Nanobody design against ribonuclease P protein component

Target, ribonuclease P protein component: MDTDTKTPSGNKLPKLQRLHGKKAVSMLFSSGTSFFQYPFKIVTSSPTEPTKVPLRFMVSISKRNFKNATDRNRIKRQVREAWRTQKQPLDEVLIKQQKNLDVAFIFTSKNILPSSEINNKIKRVIERLKQDHEVHHTTSG

Starting nanobody (numbered sequentially, not by an antibody scheme): DVQLQASGGGSVQAGGSLRLSCVASQNINLDIMVGWYRQVPGSQRERVALIALGIITYAGSVEGRFTISRDNAKNSIYLQMNNLKPEDSAVYYCRALDRPEYWGQGTQVTVSS

Co-folded model of the target and the binder:
Amino acid sequence: MDTDTKTPSGNKLPKLQRLHGKKAVSMLFSSGTSFFQYPFKIVTSSPTEPTKVPLRFMVSISKRNFKNATDRNRIKRQVREAWRTQKQPLDEVLIKQQKNLDVAFIFTSKNILPSSEINNKIKRVIERLKQDHEVHHTTSG
Amino acid sequence: DVQLQASGGGSVQAGGSLRLSCVASQNINLDIMVGWYRQVPGSQRERVALIALGIITYAGSVEGRFTISRDNAKNSIYLQMNNLKPEDSAVYYCRALDRPEYWGQGTQVTVSS
Repeated sequence: MDTDTKTPSGNKLPKLQRLHGKKAVSMLFSSGTSFFQYPFKIVTSSPTEPTKVPLRFMVSISKRNFKNATDRNRIKRQVREAWRTQKQPLDEVLIKQQKNLDVAFIFTSKNILPSSEINNKIKRVIERLKQDHEVHHTTSG
Repeated sequence: DVQLQASGGGSVQAGGSLRLSCVASQNINLDIMVGWYRQVPGSQRERVALIALGIITYAGSVEGRFTISRDNAKNSIYLQMNNLKPEDSAVYYCRALDRPEYWGQGTQVTVSS
């Protein structure tokens, strides 16, 4: 798949799109909502303070499950790349709706997974998030 | 399934201390997020203290007086509450975010002036 080996925008994930800082993380977990899409626990919230970008992202890997930092960094890289290459349609929905969103991916598997599986699962998360933030509903249901 | 059992509440005079405990009935992951919330009748439940991904935060009204901690070996979450004030009176609920989210049943704290 071309998107697995290419950077469609030509750039890495900018620092403004990274969710960090004590206050932002606390707000996300304190008041956010969550759902599970194996291998991820997903926590999201709409920040109360204005942000410069519609979408901020973080990934967390348990040191308890992965004691080797190389393995944790490998998983983080897989997740960040899958997010970076697939998130643009979600950005567009949020911009259109004049909304901002913070998203945390918590990796809960005890095993490293193939990049293709990570890509597929993040694709599903993105579709779920797009649907959650679009104004319309399906007529069947 | 898994239950969080909260305890340690009670009545105390202003200026006093209490230590709340919350014990899970089975091993659960306490490393994602654990917290203490409180609720007075007629109000929404509010965050008191949180450990999220290792980052500890407090509500401004309790910072410096309350300390959240956890003990993974004992499947336990704690709230040390010092210099208690009447406005701290509430039902205190523990919370843990694991695969599903878990809440304790609540423990009453009553602070008399």

All structures and binding outcomes here were predictions, with no experimental measurements behind them.

1. The first trial paired Leu53Ile in the binder's CDR2 with Asp98Ser in CDR3. Leu53 had rested against target Phe29, Met58 and Ser60, while Asp98 only grazed target Lys41. In predicted binding, the variant fell far short of the starting design, which remained the current lead. No reliable pose emerged, so contacts could not explain the loss.

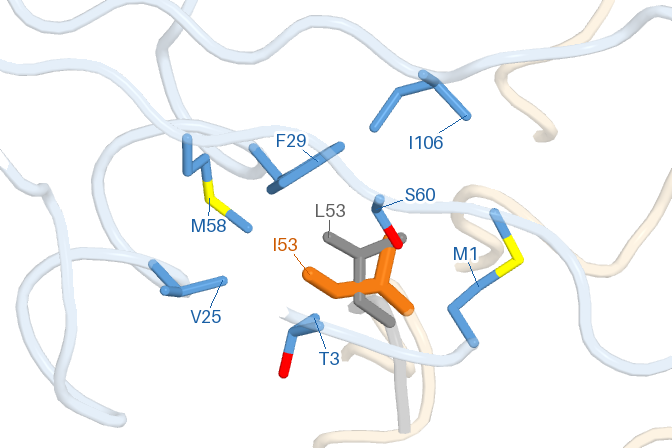
Leu53Ile near target Phe29, Met58 and Ser60, with the old side chain gray, the new one orange and target residues blue. In every panel, a dashed line is a polar contact in that particular model; the text goes by what most predictions agree on, which may be fewer bonds.

2. Ile56Thr and Leu97Met came next. Ile56 had hydrogen-bonded through its backbone to target Lys22, and Leu97 lay against target Phe29 and Lys41. Grafting both swaps onto the current lead improved its modelled grip, and both were kept. Thr56 only brushed Lys22, but Met97 retained leucine's partners and reached target Val43, while binder Glu101 gained a hydrogen bond to target Ser34. Methionine's longer, flexible chain probably suited the reach to that strand.

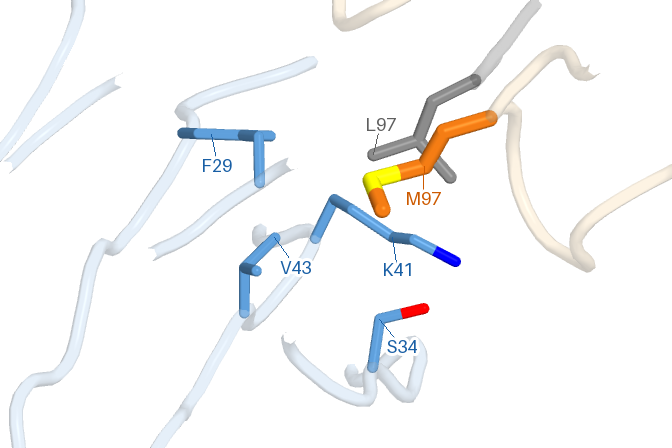
Leu97Met with target Phe29, Ser34, Lys41 and Val43.

3. Arg95His and Glu101Lys changed two hydrogen-bonding residues in CDR3. Arg95 had bonded to the backbone of target Phe29 and Ser30, and Glu101 to target Ser34. In computed binding, the advantage went heavily to the current lead. The variant could not be placed with confidence. Histidine's shorter reach or the charge reversal might have been responsible.

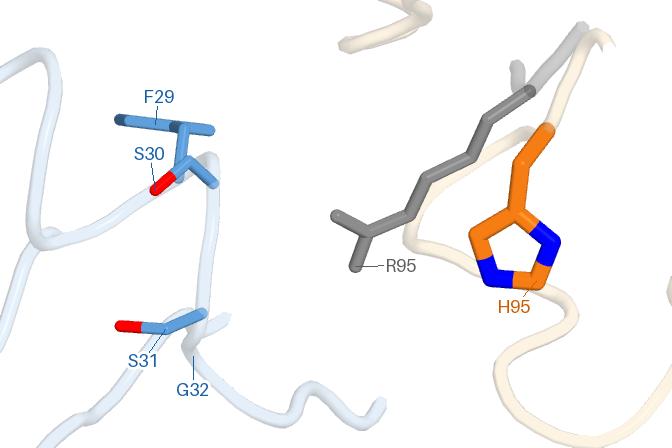
Arg95His, overlaid on the earlier design's pose, beside target Phe29 and Ser30.

4. Leu53Val and Met97Gly altered two neighbors of target Phe29. Leu53 had also met target Met58 and Ser60, and Met97 target Lys41 and Val43. Owing to these swaps, the complex was predicted to weaken sharply. There was no dependable pose to inspect, but removing so much nonpolar surface was a plausible cause.

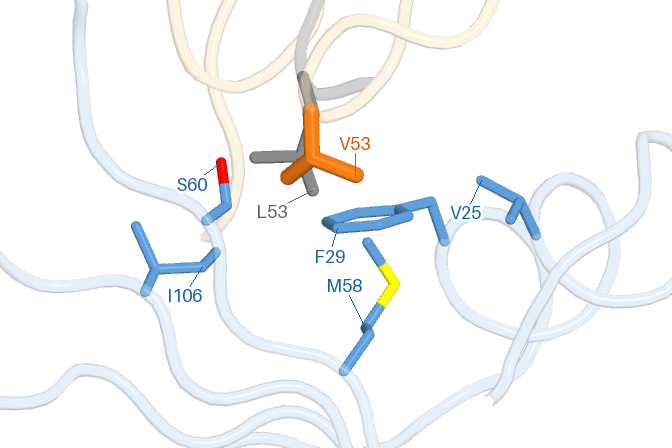
Leu53Val among target Val25, Phe29, Met58, Ser60 and Ile106.

5. Ala52Val and Thr57Asp both lay in CDR2, facing a target helix. Ala52 had touched target Phe29; Thr57 had contacted target Lys22 and Ser26, hydrogen-bonding to the latter. The predicted effect on binding was favorable, and the variant became the current lead. Val52 stayed on Phe29, and Asp57 kept the Ser26 interactions. Binder Ile32 gained contact with Phe29 as binder Leu50 lost it, and binder Ile55 left target Val25. The larger valine may have improved the fit around the ring, though aspartate could also have suited this lysine-bearing helix.

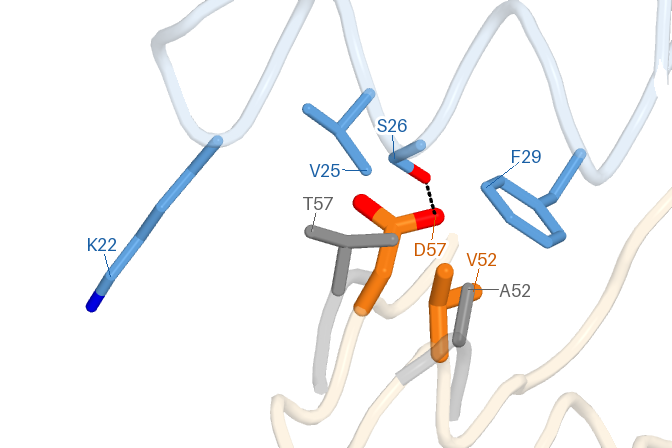
Thr57Asp and Ala52Val with target Lys22, Val25, Ser26 and Phe29.

6. Ile55Ser was combined with Glu101Asp. Ile55 had leaned on target Lys22, and Glu101 had hydrogen-bonded to target Ser34. The variant outperformed the current lead in predicted binding and replaced it. Ser55 only skimmed Lys22, Asp101 made slight contact with target Ser34 and Lys41, and binder Asp57 lost its hydrogen bond to target Ser26. These thinner contacts did not explain the gain.

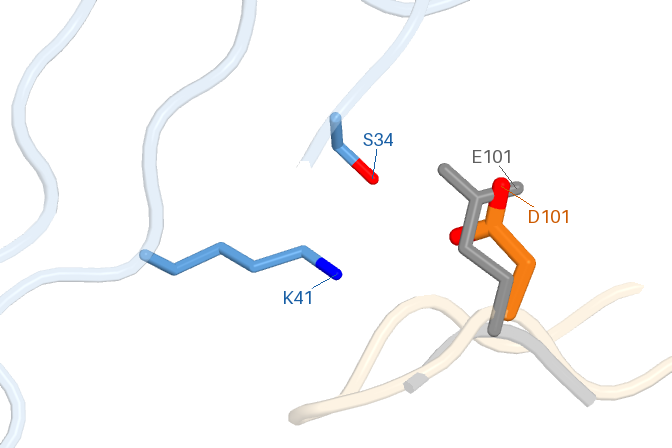
Glu101Asp beside target Ser34 and Lys41.

7. Thr56Pro and Asp57Pro placed consecutive prolines in CDR2. In the current lead, Thr56's backbone hydrogen-bonded to target Lys22, and Asp57 rested on target Ser26. Adding the pair greatly loosened the modelled grip. Neither proline held a steady contact, although binder Arg47 met target Ser30 and binder Asp101 bonded to target Ser34. Proline restricts the backbone and lacks an amide hydrogen, which probably made this stretch a poorer match for the helix.

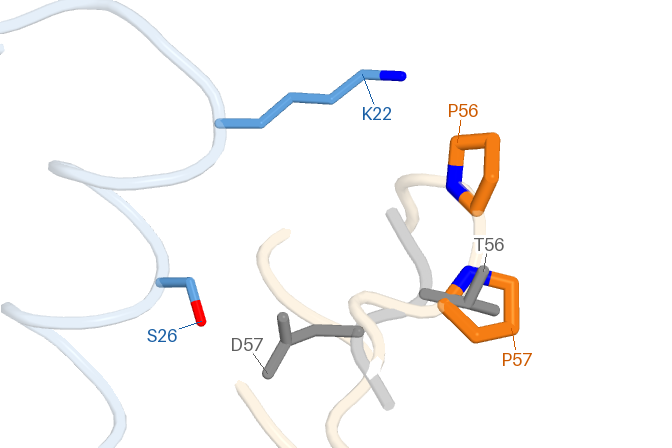
Asp57Pro and Thr56Pro near target Lys22 and Ser26.

8. Ile32Leu in CDR1 was tried with Asp98Ser. Ile32 had nestled against target Phe29, Lys41 and Ile106, and Asp98 by now made a backbone hydrogen bond to Lys41. The predicted binding comparison strongly favored the current lead. Ser98 kept its bond, but Leu32 lost Lys41. Binder Arg99 also lost its backbone bond to that lysine, and binder Leu53 left target Ser60. Moving the side-chain branch at position 32 may have unsettled the fit, though the serine could have contributed.

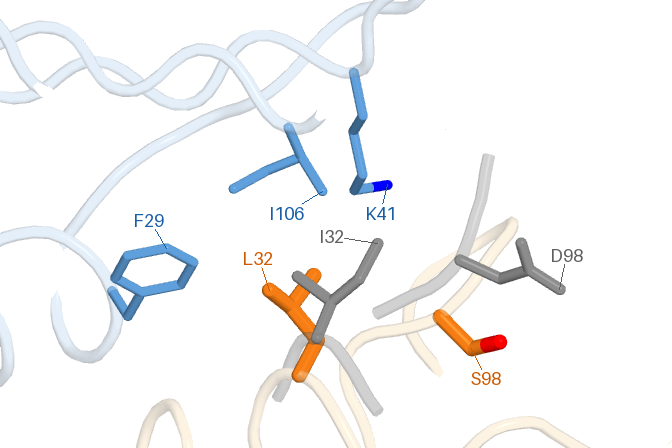
Ile32Leu and Asp98Ser with target Phe29, Lys41 and Ile106.

9. Ile32Val and Met97Leu changed two residues that shared target Phe29 and Lys41, with Ile32 also touching target Ile106 and Met97 target Val43. With these swaps, the complex was expected to weaken substantially. Val32 no longer reached Lys41, Leu97 missed Val43, and binder Arg99's backbone bond to Lys41 disappeared. Both replacements seemed too short to maintain the fit against the target's strands.

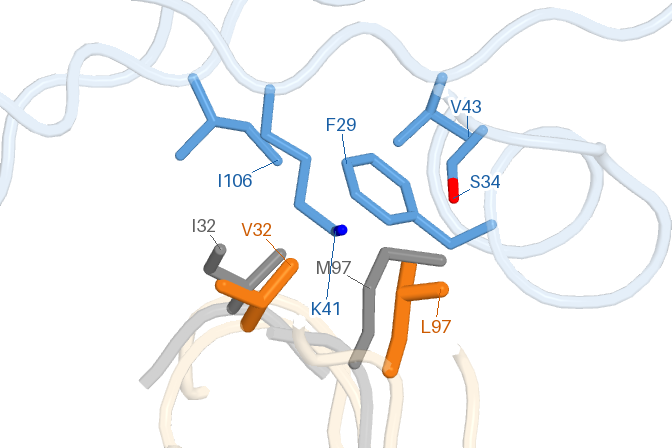
Met97Leu and Ile32Val among target Phe29, Lys41, Val43 and Ile106.

10. Leu53Gly was paired with Pro100Tyr. In the current lead, Leu53 contacted target Met1, Thr3, Phe29 and Ser60, whereas Pro100 scarcely met target Lys41. The computed effect on binding was severely detrimental. Gly53 had no lasting contact, and Tyr100 remained peripheral. Binder Asp31 traded its salt bridge with target Arg64 for contacts with target Ser62, while the backbone of binder Ile28 bonded to Arg64. Binder Ile32 left Phe29, and binder Tyr37 lost its bond to target Ser30. Removing the leucine side chain probably let the wider interface shift.

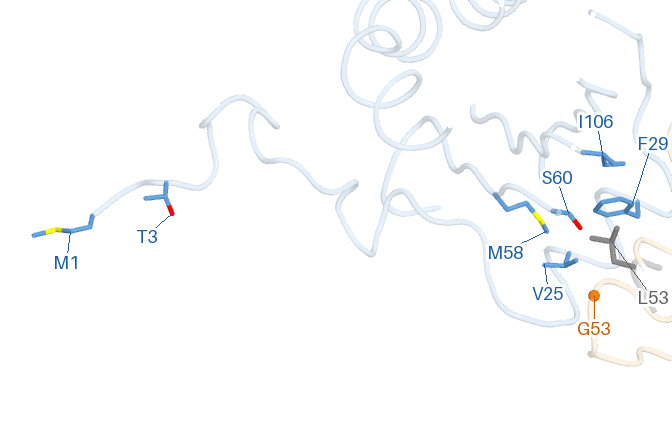
Leu53Gly near target Met1, Thr3, Phe29 and Ser60.

11. Arg95His and Met97Ile were made together in CDR3. Arg95 had hydrogen-bonded to the backbone of target Ser30, and Met97 had spanned target Phe29, Lys41 and Val43. The variant's predicted binding lagged far behind the current lead's. His95 made no stable contact, and Ile97 retained only Lys41. Binder Arg99 lost its backbone bond to Lys41, although binder Asp101 gained a bond to target Ser34. Reduced reach at both swapped positions was a likely explanation.

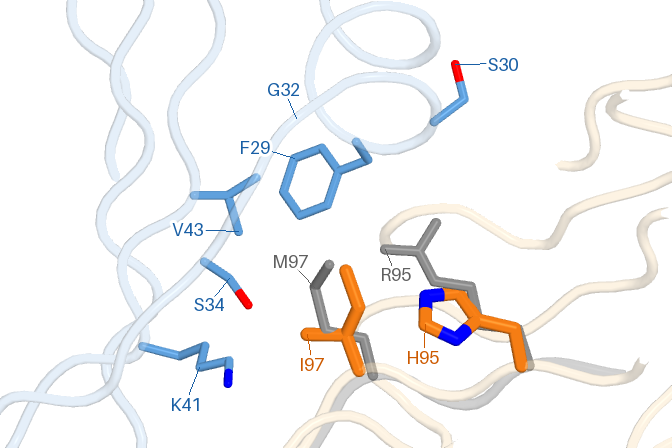
Met97Ile and Arg95His with target Phe29, Ser30, Lys41 and Val43.

12. Val52Ala accompanied Arg99Phe. Val52 had touched target Phe29, while Arg99 lay on target Phe36 and bonded through its backbone to target Lys41. Grafting these swaps onto the current lead loosened its predicted grip considerably. Both aromatic partners stayed in contact, but the Lys41 bond was lost; binder Leu50 and Asp57 gained interactions with target Ser26. The missing bond or the reduced bulk beside Phe29 might have outweighed those gains.

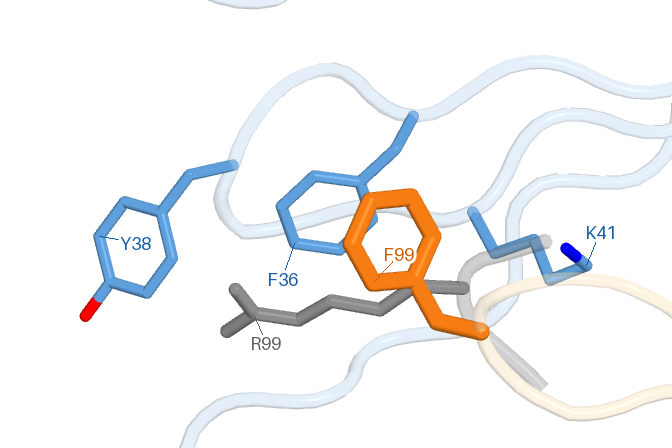
Arg99Phe beside target Phe36, Tyr38 and Lys41.

13. Leu50Val in CDR2 was tested with Asp98Ser. Leu50 had sat against target Ser30, and Asp98's backbone had bonded to target Lys41. In modelled binding, the current lead held a large advantage. Val50 only grazed target Ser26 and Ser30. Ser98 kept its bond, but Lys41 lost its contact with binder Met97 and its bond to binder Arg99. Binder Asp57 and Asp101 gained hydrogen bonds to target Ser26 and Ser34, respectively. Valine may have been too short, or losing aspartate's charge near the lysine may have disturbed CDR3.

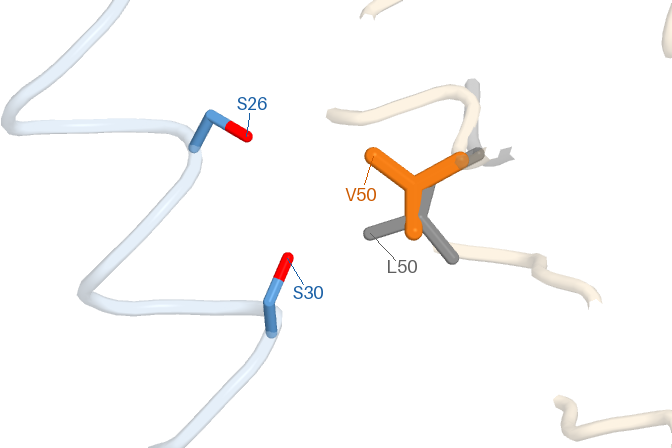
Leu50Val near target Ser26 and Ser30.

14. Leu53Phe and Asp57Asn were introduced in CDR2. Leu53 had fitted among target Met1, Thr3, Phe29 and Ser60, and Asp57 had touched target Ser26. Owing to the pair, the modelled complex weakened greatly. Phe53 kept Phe29 and Ser60 but exchanged Met1 and Thr3 for target Met58. Asn57 stayed on Ser26, and binder Ile32 lost Phe29. The bulkier ring may have crowded the site, although the lost negative charge could also have mattered.

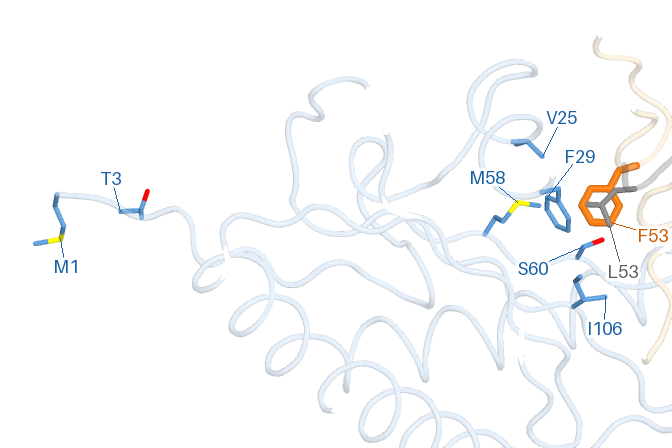
Leu53Phe among target Met1, Thr3, Phe29, Met58 and Ser60.

15. Leu50Ser was combined with Arg99Leu. Leu50 had contacted target Ser30, and Arg99 had engaged target Phe36 and, through its backbone, target Lys41. The predicted effect on binding was detrimental, so the current lead stood. Ser50 only brushed target Ser26 and Ser30, while Leu99 preserved arginine's contacts. Binder Asp57 gained a salt bridge to target Lys23 and a hydrogen bond to Ser26. Lost packing at position 50 was a plausible cost, perhaps cushioned by the new salt bridge and the surviving Lys41 bond.

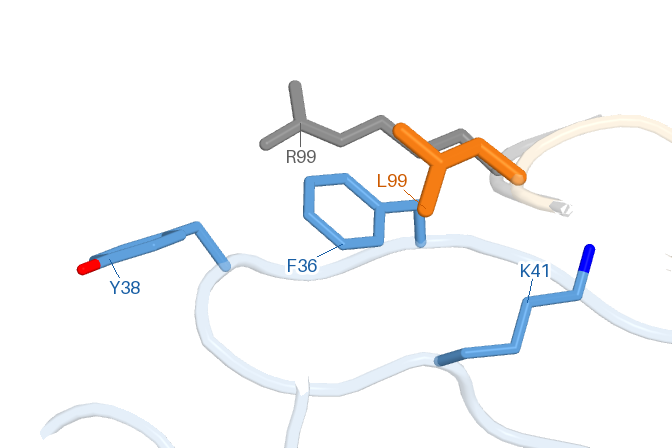
Arg99Leu with target Phe36, Tyr38 and Lys41.

The best design came from trial 6 and was predicted to bind far better than the start. It carried Ala52Val, Ile55Ser, Ile56Thr, Thr57Asp, Leu97Met and Glu101Asp.

Final sequence: DVQLQASGGGSVQAGGSLRLSCVASQNINLDIMVGWYRQVPGSQRERVALIVLGSTDYAGSVEGRFTISRDNAKNSIYLQMNNLKPEDSAVYYCRAMDRPDYWGQGTQVTVSS

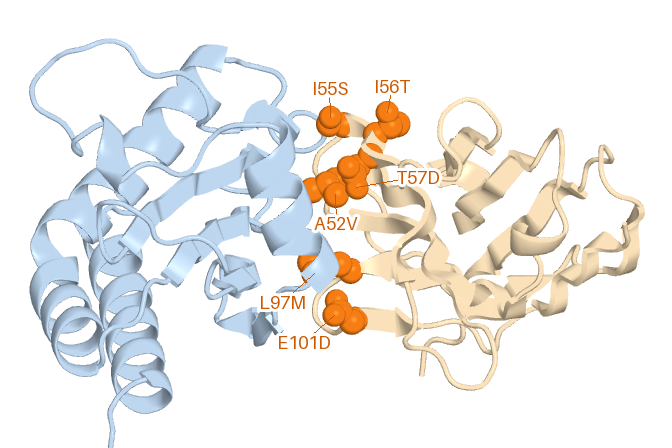
The final complex, with the target pale blue, the binder pale orange and side chains that differ from the start as orange spheres.

The predictions favored a nonpolar cluster around target Phe29, built from binder Ile32, Met33, Val52, Leu53 and Met97. Shape appeared to matter: leucine was preferred at 53 over smaller, beta-branched or aromatic residues, isoleucine at 32 reached target Lys41, and methionine at 97 extended to target Val43. They also favored binder Leu50 against target Ser30, with Arg95 and framework Tyr37 hydrogen-bonding to that serine's backbone. Binder Asp31 paired with target Arg64, and the backbones of binder Asp98 and Arg99 held target Lys41. Small polar or acidic residues were accommodated at binder positions 55, 56, 57 and 101.

The predictions disfavored paired prolines at 56 and 57, shorter side chains at 50, 95 or 97, and changes that broke the backbone bond from binder position 99 to target Lys41. Extra hydrogen bonds to target Ser26 or Ser34 did not rescue such variants. Because every trial combined two swaps, these preferences for individual positions remained inferences.